# Minibinder mutations against a SPOR domain-containing protein

The target is a SPOR domain-containing protein.

Target sequence: MPAATKVAAENTKTKPAAKNAKTKLADADEPKSKGKKKKNPKATYAIQVGAFKDKSLASDWVKKMQSRFGEHLTDSTTQIAKNDNGWYRTRFATLTKEQAAAACKSISAKHLDCMVIKPEA

Starting binder sequence: MSEVERILKEIIDEFFEELKNGLLYDLLTEGKLKPGRRDLTEYPIEDLMDVGLRLARRRIRERFPNDPAAMAEMERNFRNVFLSAYMDRVIEER

Structure prediction before any mutation:
């Protein structure tokens, strides 16, 4: 059977969009969602809510976090990036310092891991 | 919800109960989940899922023998059901 078409995982090569997620962040200001979302130049912080060896698991965790903590994550941008040790760091970016702190406070109060990520110096 | 998905939810709830009570270590392969009454978040989630999936495969095979469609349905839904249950228990039990 086409276990070989699981190289359909290669159809996930359309993930160039995932690559473009960083570009989207750099391009700033994509108000295409038609929401009431305003750009915020102070939204340079992120939170990290997990690290996983499996990218699809990281993606599923993002969805669960958005489902349970959506009020803190509505304006965020998701980032899943593999580090040098092979872990997929799972982050919600485009938060102000106050938003990141509030999100992690709420998430940690529920006993889930959360760490505020400062903008790079 | 399908009968397979309903049964999968039951299997996963039982997995977490047996883990909480220290009953699953002997069922786990090769020390991935060390014995003791640990906080659920102290286990790597991938190890929990690996053991949970092995249990689910065994239980689905027992409940739906010679039914590869049921097994495939379980495998398609496993991660979503597992992560929901895991997060509920982490939130609720602490």

All structures and outcomes below are computed predictions, and none is a laboratory measurement.

## 1. R79Y and M87K

Together, R79Y and M87K in binder helix 3 are predicted to weaken binding greatly. In the starting design, the first template, R79 forms salt bridges with target D54 and D60, while M87 lies against target W61, K64, M65 and R68. The mutant docks differently, with Y79 against target V49, G50 and A51 and K87 paired with target D113. Either the lost charge at 79 or the new charge in a partly hydrophobic site could be responsible.

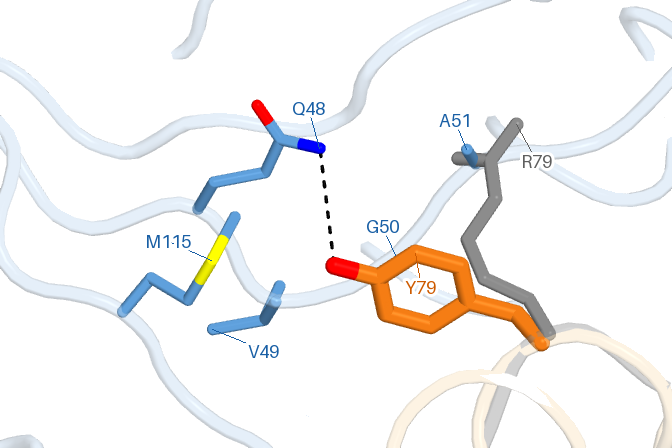
R79Y near target Q48, V49, G50, A51 and M115, with the old binder overlaid on the new pose; close-ups show the old side chain in gray, the new in orange and target residues in blue. The close-ups each come from a single predicted structure, whose polar contacts are dashed; the discussion ignores those that don't recur across predictions.

## 2. L83Y and I91D

The design carrying L83Y and I91D, both in helix 3, scores far below the template. L83 normally nestles among target L57, D60, W61 and K64, and I91 touches target K110 and L112. The mutant cannot be placed reliably on the target. Tyrosine may crowd the first site and aspartate may disrupt nonpolar contact at the second, but their effects cannot be separated.

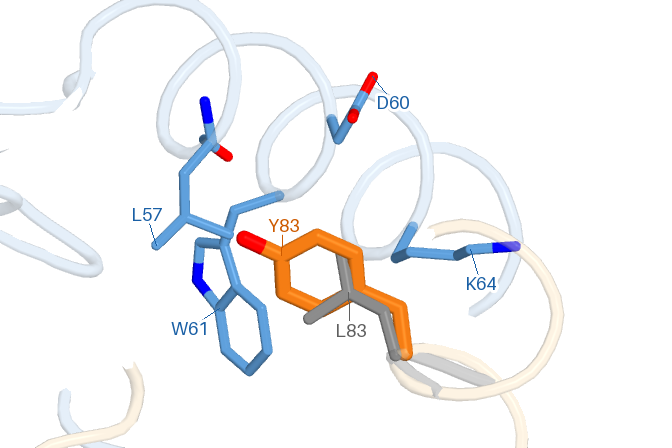
L83Y overlaid on the template's pose, with target L57, D60, W61 and K64.

## 3. S84A

S84A, in helix 3, is predicted to be harmful. The serine hydrogen-bonds to target K64 and, through its backbone, to target R68, whereas alanine only grazes them. These basic residues appear to favor a partner with a side-chain oxygen.

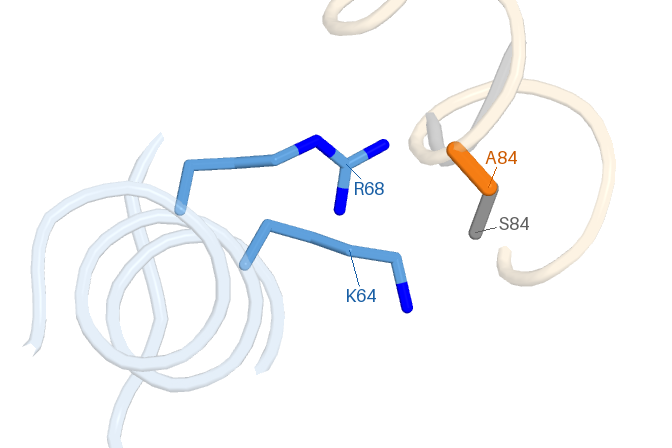
S84A beside target K64 and R68, with the old binder overlaid on the new pose.

## 4. R79E

With R79E in helix 3, the modelled interface deteriorates sharply. Besides pairing with target D54 and D60, the arginine hydrogen-bonds to target S56 and rests against target L57. Glutamate leaves the binding mode uncertain, probably because it brings a negative charge to an already acidic patch.

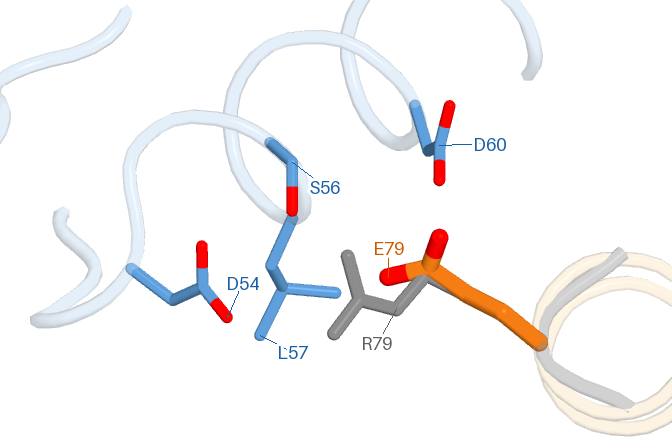
R79E overlaid on the template's pose, with target D54, S56, L57 and D60.

## 5. E46L

E46L, in helix 2, makes the modelled interaction much weaker. E46 hydrogen-bonds to the backbone of target K53 and leans on target L57, and without it no dependable docking emerges. Leucine could supply nonpolar contact, but its side chain cannot accept a hydrogen bond, which may explain the loss.

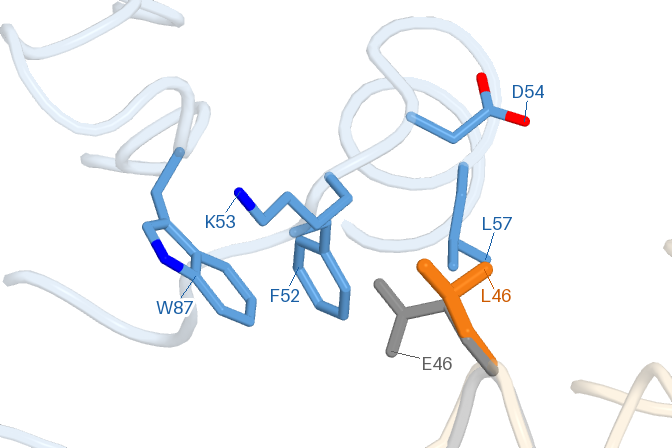
E46L overlaid on the template's pose, with target F52, K53, D54, L57 and W87.

## 6. M87L

M87L, in helix 3, is predicted to strengthen binding, and this design becomes the template. Leucine keeps methionine's contacts with target W61, K64 and R68 but exchanges target M65 for L112. A branched, less flexible hydrophobic side chain may fit better between the tryptophan and the long stems of the basic residues.

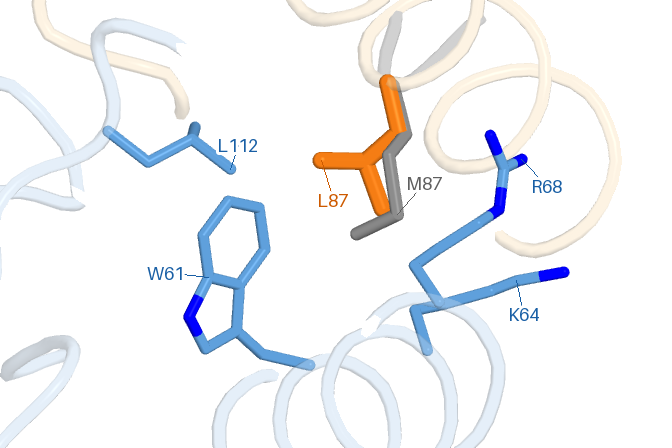
M87L among target W61, K64, R68 and L112.

## 7. E42Q

The loop mutation E42Q is predicted to be harmless but brings no gain, so the template is unchanged. Neither glutamate nor glutamine has a persistent contact with the target, consistent with this charge mattering little to the interface.

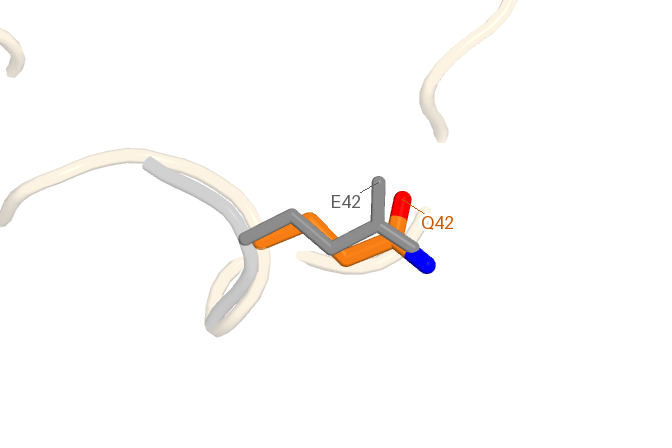
E42Q, with no target residue near enough to be drawn.

## 8. R94N

The modelled interface improves with R94N at the binder's C-terminus, and the mutation joins M87L in the template. Arginine simply rests against target H111. Asparagine touches both K110 and H111 of the target and hydrogen-bonds to each, with backbone atoms taking part at K110.

The binder also repositions. Its V90 leaves target H111, while its loop residues D39 and T41 gain hydrogen bonds to that histidine, T41 to the backbone. A short, neutral amide plausibly approaches this lysine-bearing edge more easily than a long cation does.

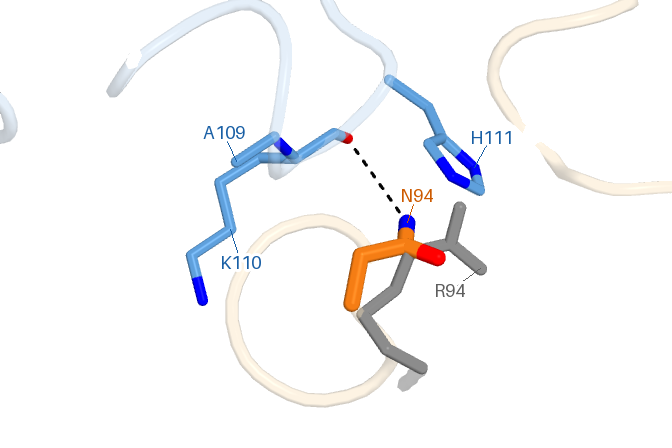
R94N beside target A109, K110 and H111.

## 9. N94Y

N94Y, at the same terminal position, is predicted to be very harmful. Tyrosine still touches target K110 and H111, but the asparagine's hydrogen bonds disappear and the binder moves. With the arginine result, this suggests that the site favors compact hydrogen bonding over bulk.

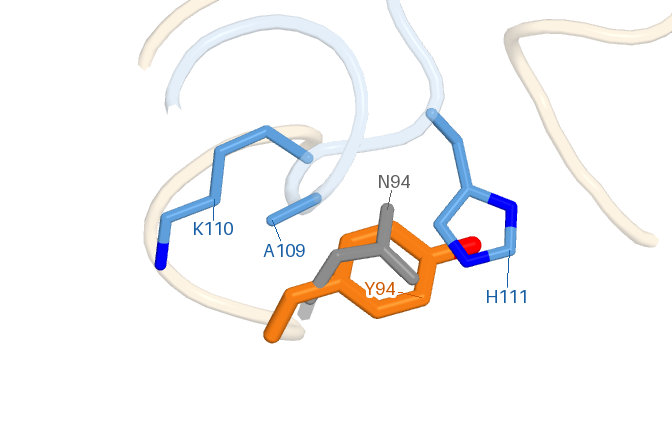
N94Y beside target A109, K110 and H111.

## 10. D39H

The design with the loop mutation D39H scores below the template. Aspartate hydrogen-bonds to target H111, whereas histidine makes no lasting contact with the target. A carboxylate is a good acceptor for an imidazole NH and probably suits this geometry better than another ring.

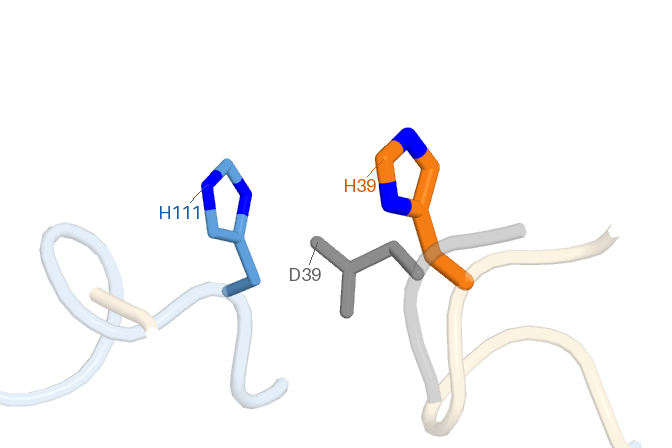
D39H near target H111.

## 11. L28D and S84D

Combining L28D in a loop with S84D in helix 3 makes the modelled interaction stronger, and both enter the template. Residue 28 has no regular target contact before or after. D84 keeps the backbone hydrogen bond to target R68 and turns serine's polar contact into salt bridges with target K64 and R68. Charge complementarity is a plausible explanation, although neither mutation is tested alone and the gain belongs to the pair.

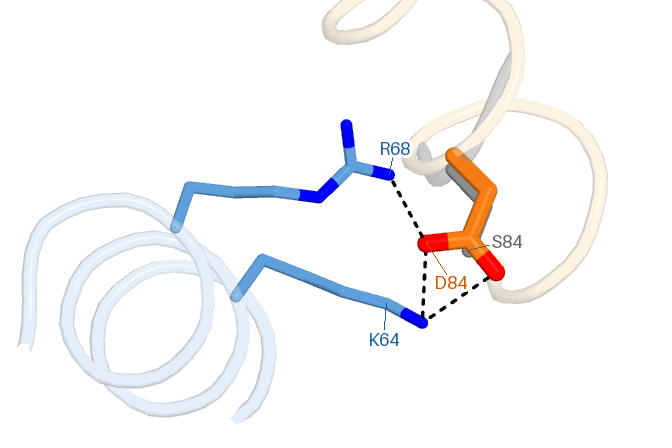
S84D beside target K64 and R68.

## 12. R79G

R79G, in helix 3, is predicted to weaken binding. Glycine gives up the salt bridges to target D54 and D60 and the contacts with target S56 and L57, and it may also loosen the helix. Binder D39 gains some packing against target H111, without making up the loss. The penalty is milder than that of R79E on the earlier template, as expected if removing an attraction costs less than creating a repulsion.

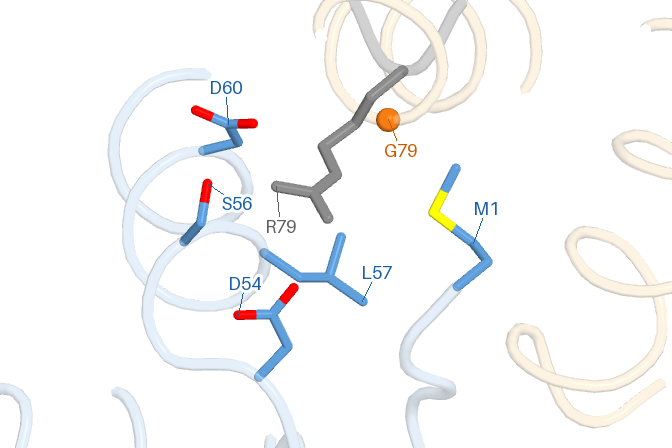
R79G with target M1, D54, S56, L57 and D60.

## 13. D84Y

The modelled interface deteriorates severely with D84Y in helix 3. Tyrosine lies against target R68 and retains the backbone hydrogen bond, but the salt bridges and the contact with target K64 are lost. A new contact between binder L87 and target M65 does not compensate. Taken with S84A, this points to a preference for a small polar or acidic side chain.

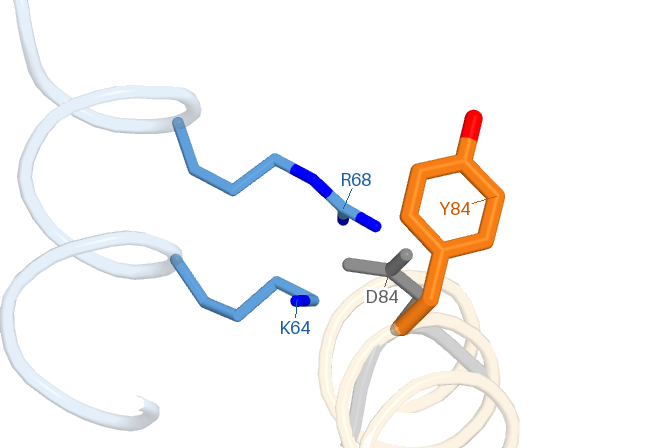
D84Y beside target K64 and R68, with the old binder overlaid on the new pose.

## 14. I45W

I45W, in helix 2, scores far below the template. Both isoleucine and tryptophan contact target F52 and W61, but with tryptophan the binder is displaced, and its E46 and M49 lose their hold on target L57. The indole seems too large for this spot, even though it matches the aromatic surroundings.

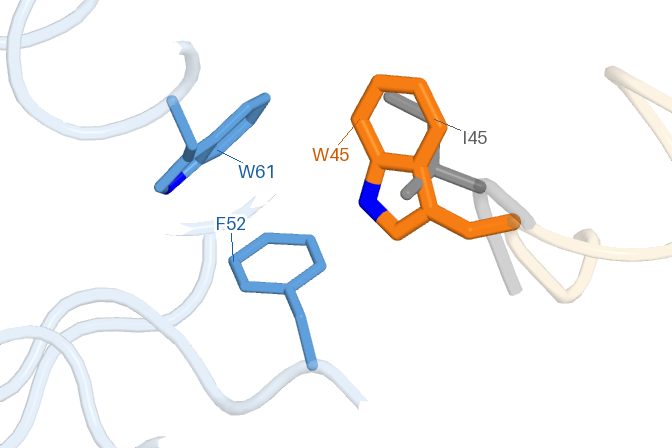
I45W against target F52 and W61.

## 15. D39T

The modelled interaction gets weaker with the loop mutation D39T. Threonine does not maintain aspartate's hydrogen bond to target H111, and binder N94 loses the hydrogen bond from its backbone to target K110. Since histidine also falls short here, the carboxylate's charge or geometry seems to matter more than polarity alone.

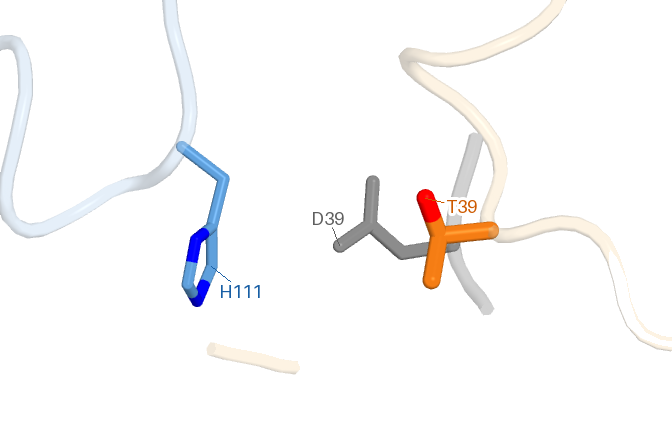
D39T near target H111.

## 16. Y86R

Y86R, in helix 3, is predicted to weaken binding substantially. Tyrosine rests against target W61, while arginine only brushes W61 and L112. As the binder resettles, its D39 and T41 lose their hydrogen bonds to target H111, and its V90 moves from target K110 to H111. The aromatic contact may therefore help align other parts of the interface.

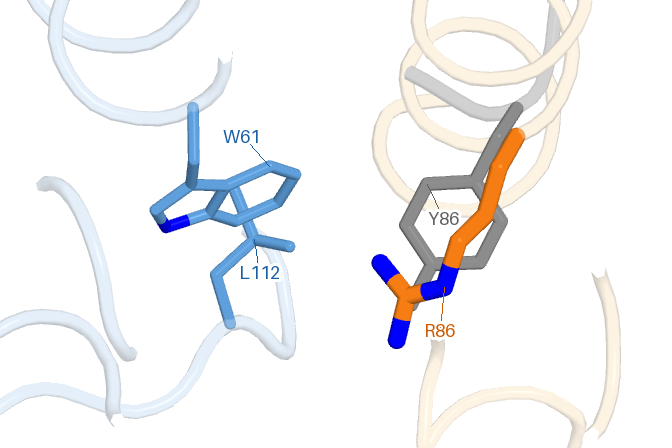
Y86R near target W61 and L112.

## 17. R79E and Y86N

Paired in helix 3, R79E and Y86N are predicted to be highly harmful. They remove the arginine that pairs with target D54 and D60 and the ring that meets target W61, and the resulting complex has no trustworthy arrangement. R79E alone has a similar effect on an earlier template, so the contribution of Y86N is unknown.

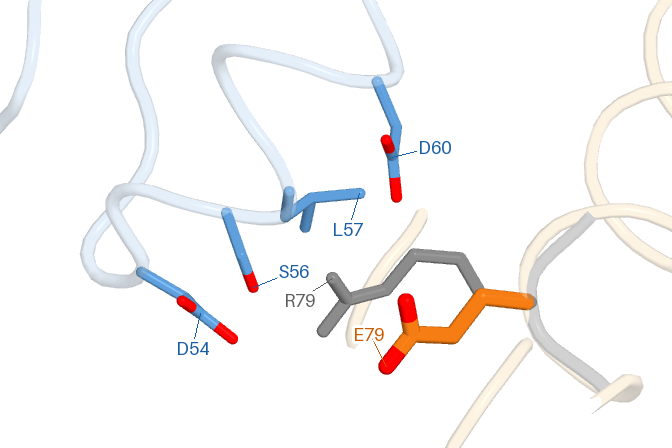
R79E overlaid on the template's pose, with target D54, S56, L57 and D60.

## Final design

The best design is design 11, which carries L28D, S84D, M87L and R94N. It scores far above the starting binder, and its interface is predicted with confidence.

Final binder sequence: MSEVERILKEIIDEFFEELKNGLLYDLDTEGKLKPGRRDLTEYPIEDLMDVGLRLARRRIRERFPNDPAAMAEMERNFRNVFLDAYLDRVIEEN

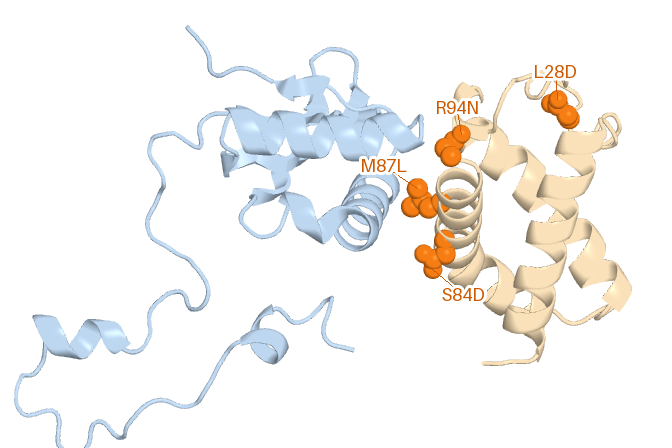
The final complex, with the target in pale blue, the binder in pale orange and side chains that differ from the start as orange spheres.

## What the predictions favor

The predictions favor a hydrophobic center around target F52, L57, W61 and L112, covered by binder I45, M49, L83, Y86 and L87. Leucine is preferred to methionine at 87, a medium-sized aliphatic residue to tryptophan at 45, and tyrosine to arginine at 86. Binder V90 and I91 extend this surface toward target K110 and F69. Positions 49 and 90 are untested, and 83 and 91 are changed only together.

Around that center, the models favor complementary charges: arginine at binder 79 for target D54 and D60, and aspartate at binder 84 for target K64 and R68, supported by the untested binder N80 and D88. Glutamate is preferred to leucine at binder 46, although its initial hydrogen bond to target K53 is absent from the final model. Target K110 and H111 are best met by short hydrogen-bonding side chains, namely binder N94 and D39, with T41 alongside.

The predictions argue against an acid at binder 79, large aromatics at 45, 84 or 94, and the loss of side-chain acceptors at 39, 46 or 84. A residue that still touches the target can be unfavorable if it gives up polar bonds or pushes its neighbors out of place.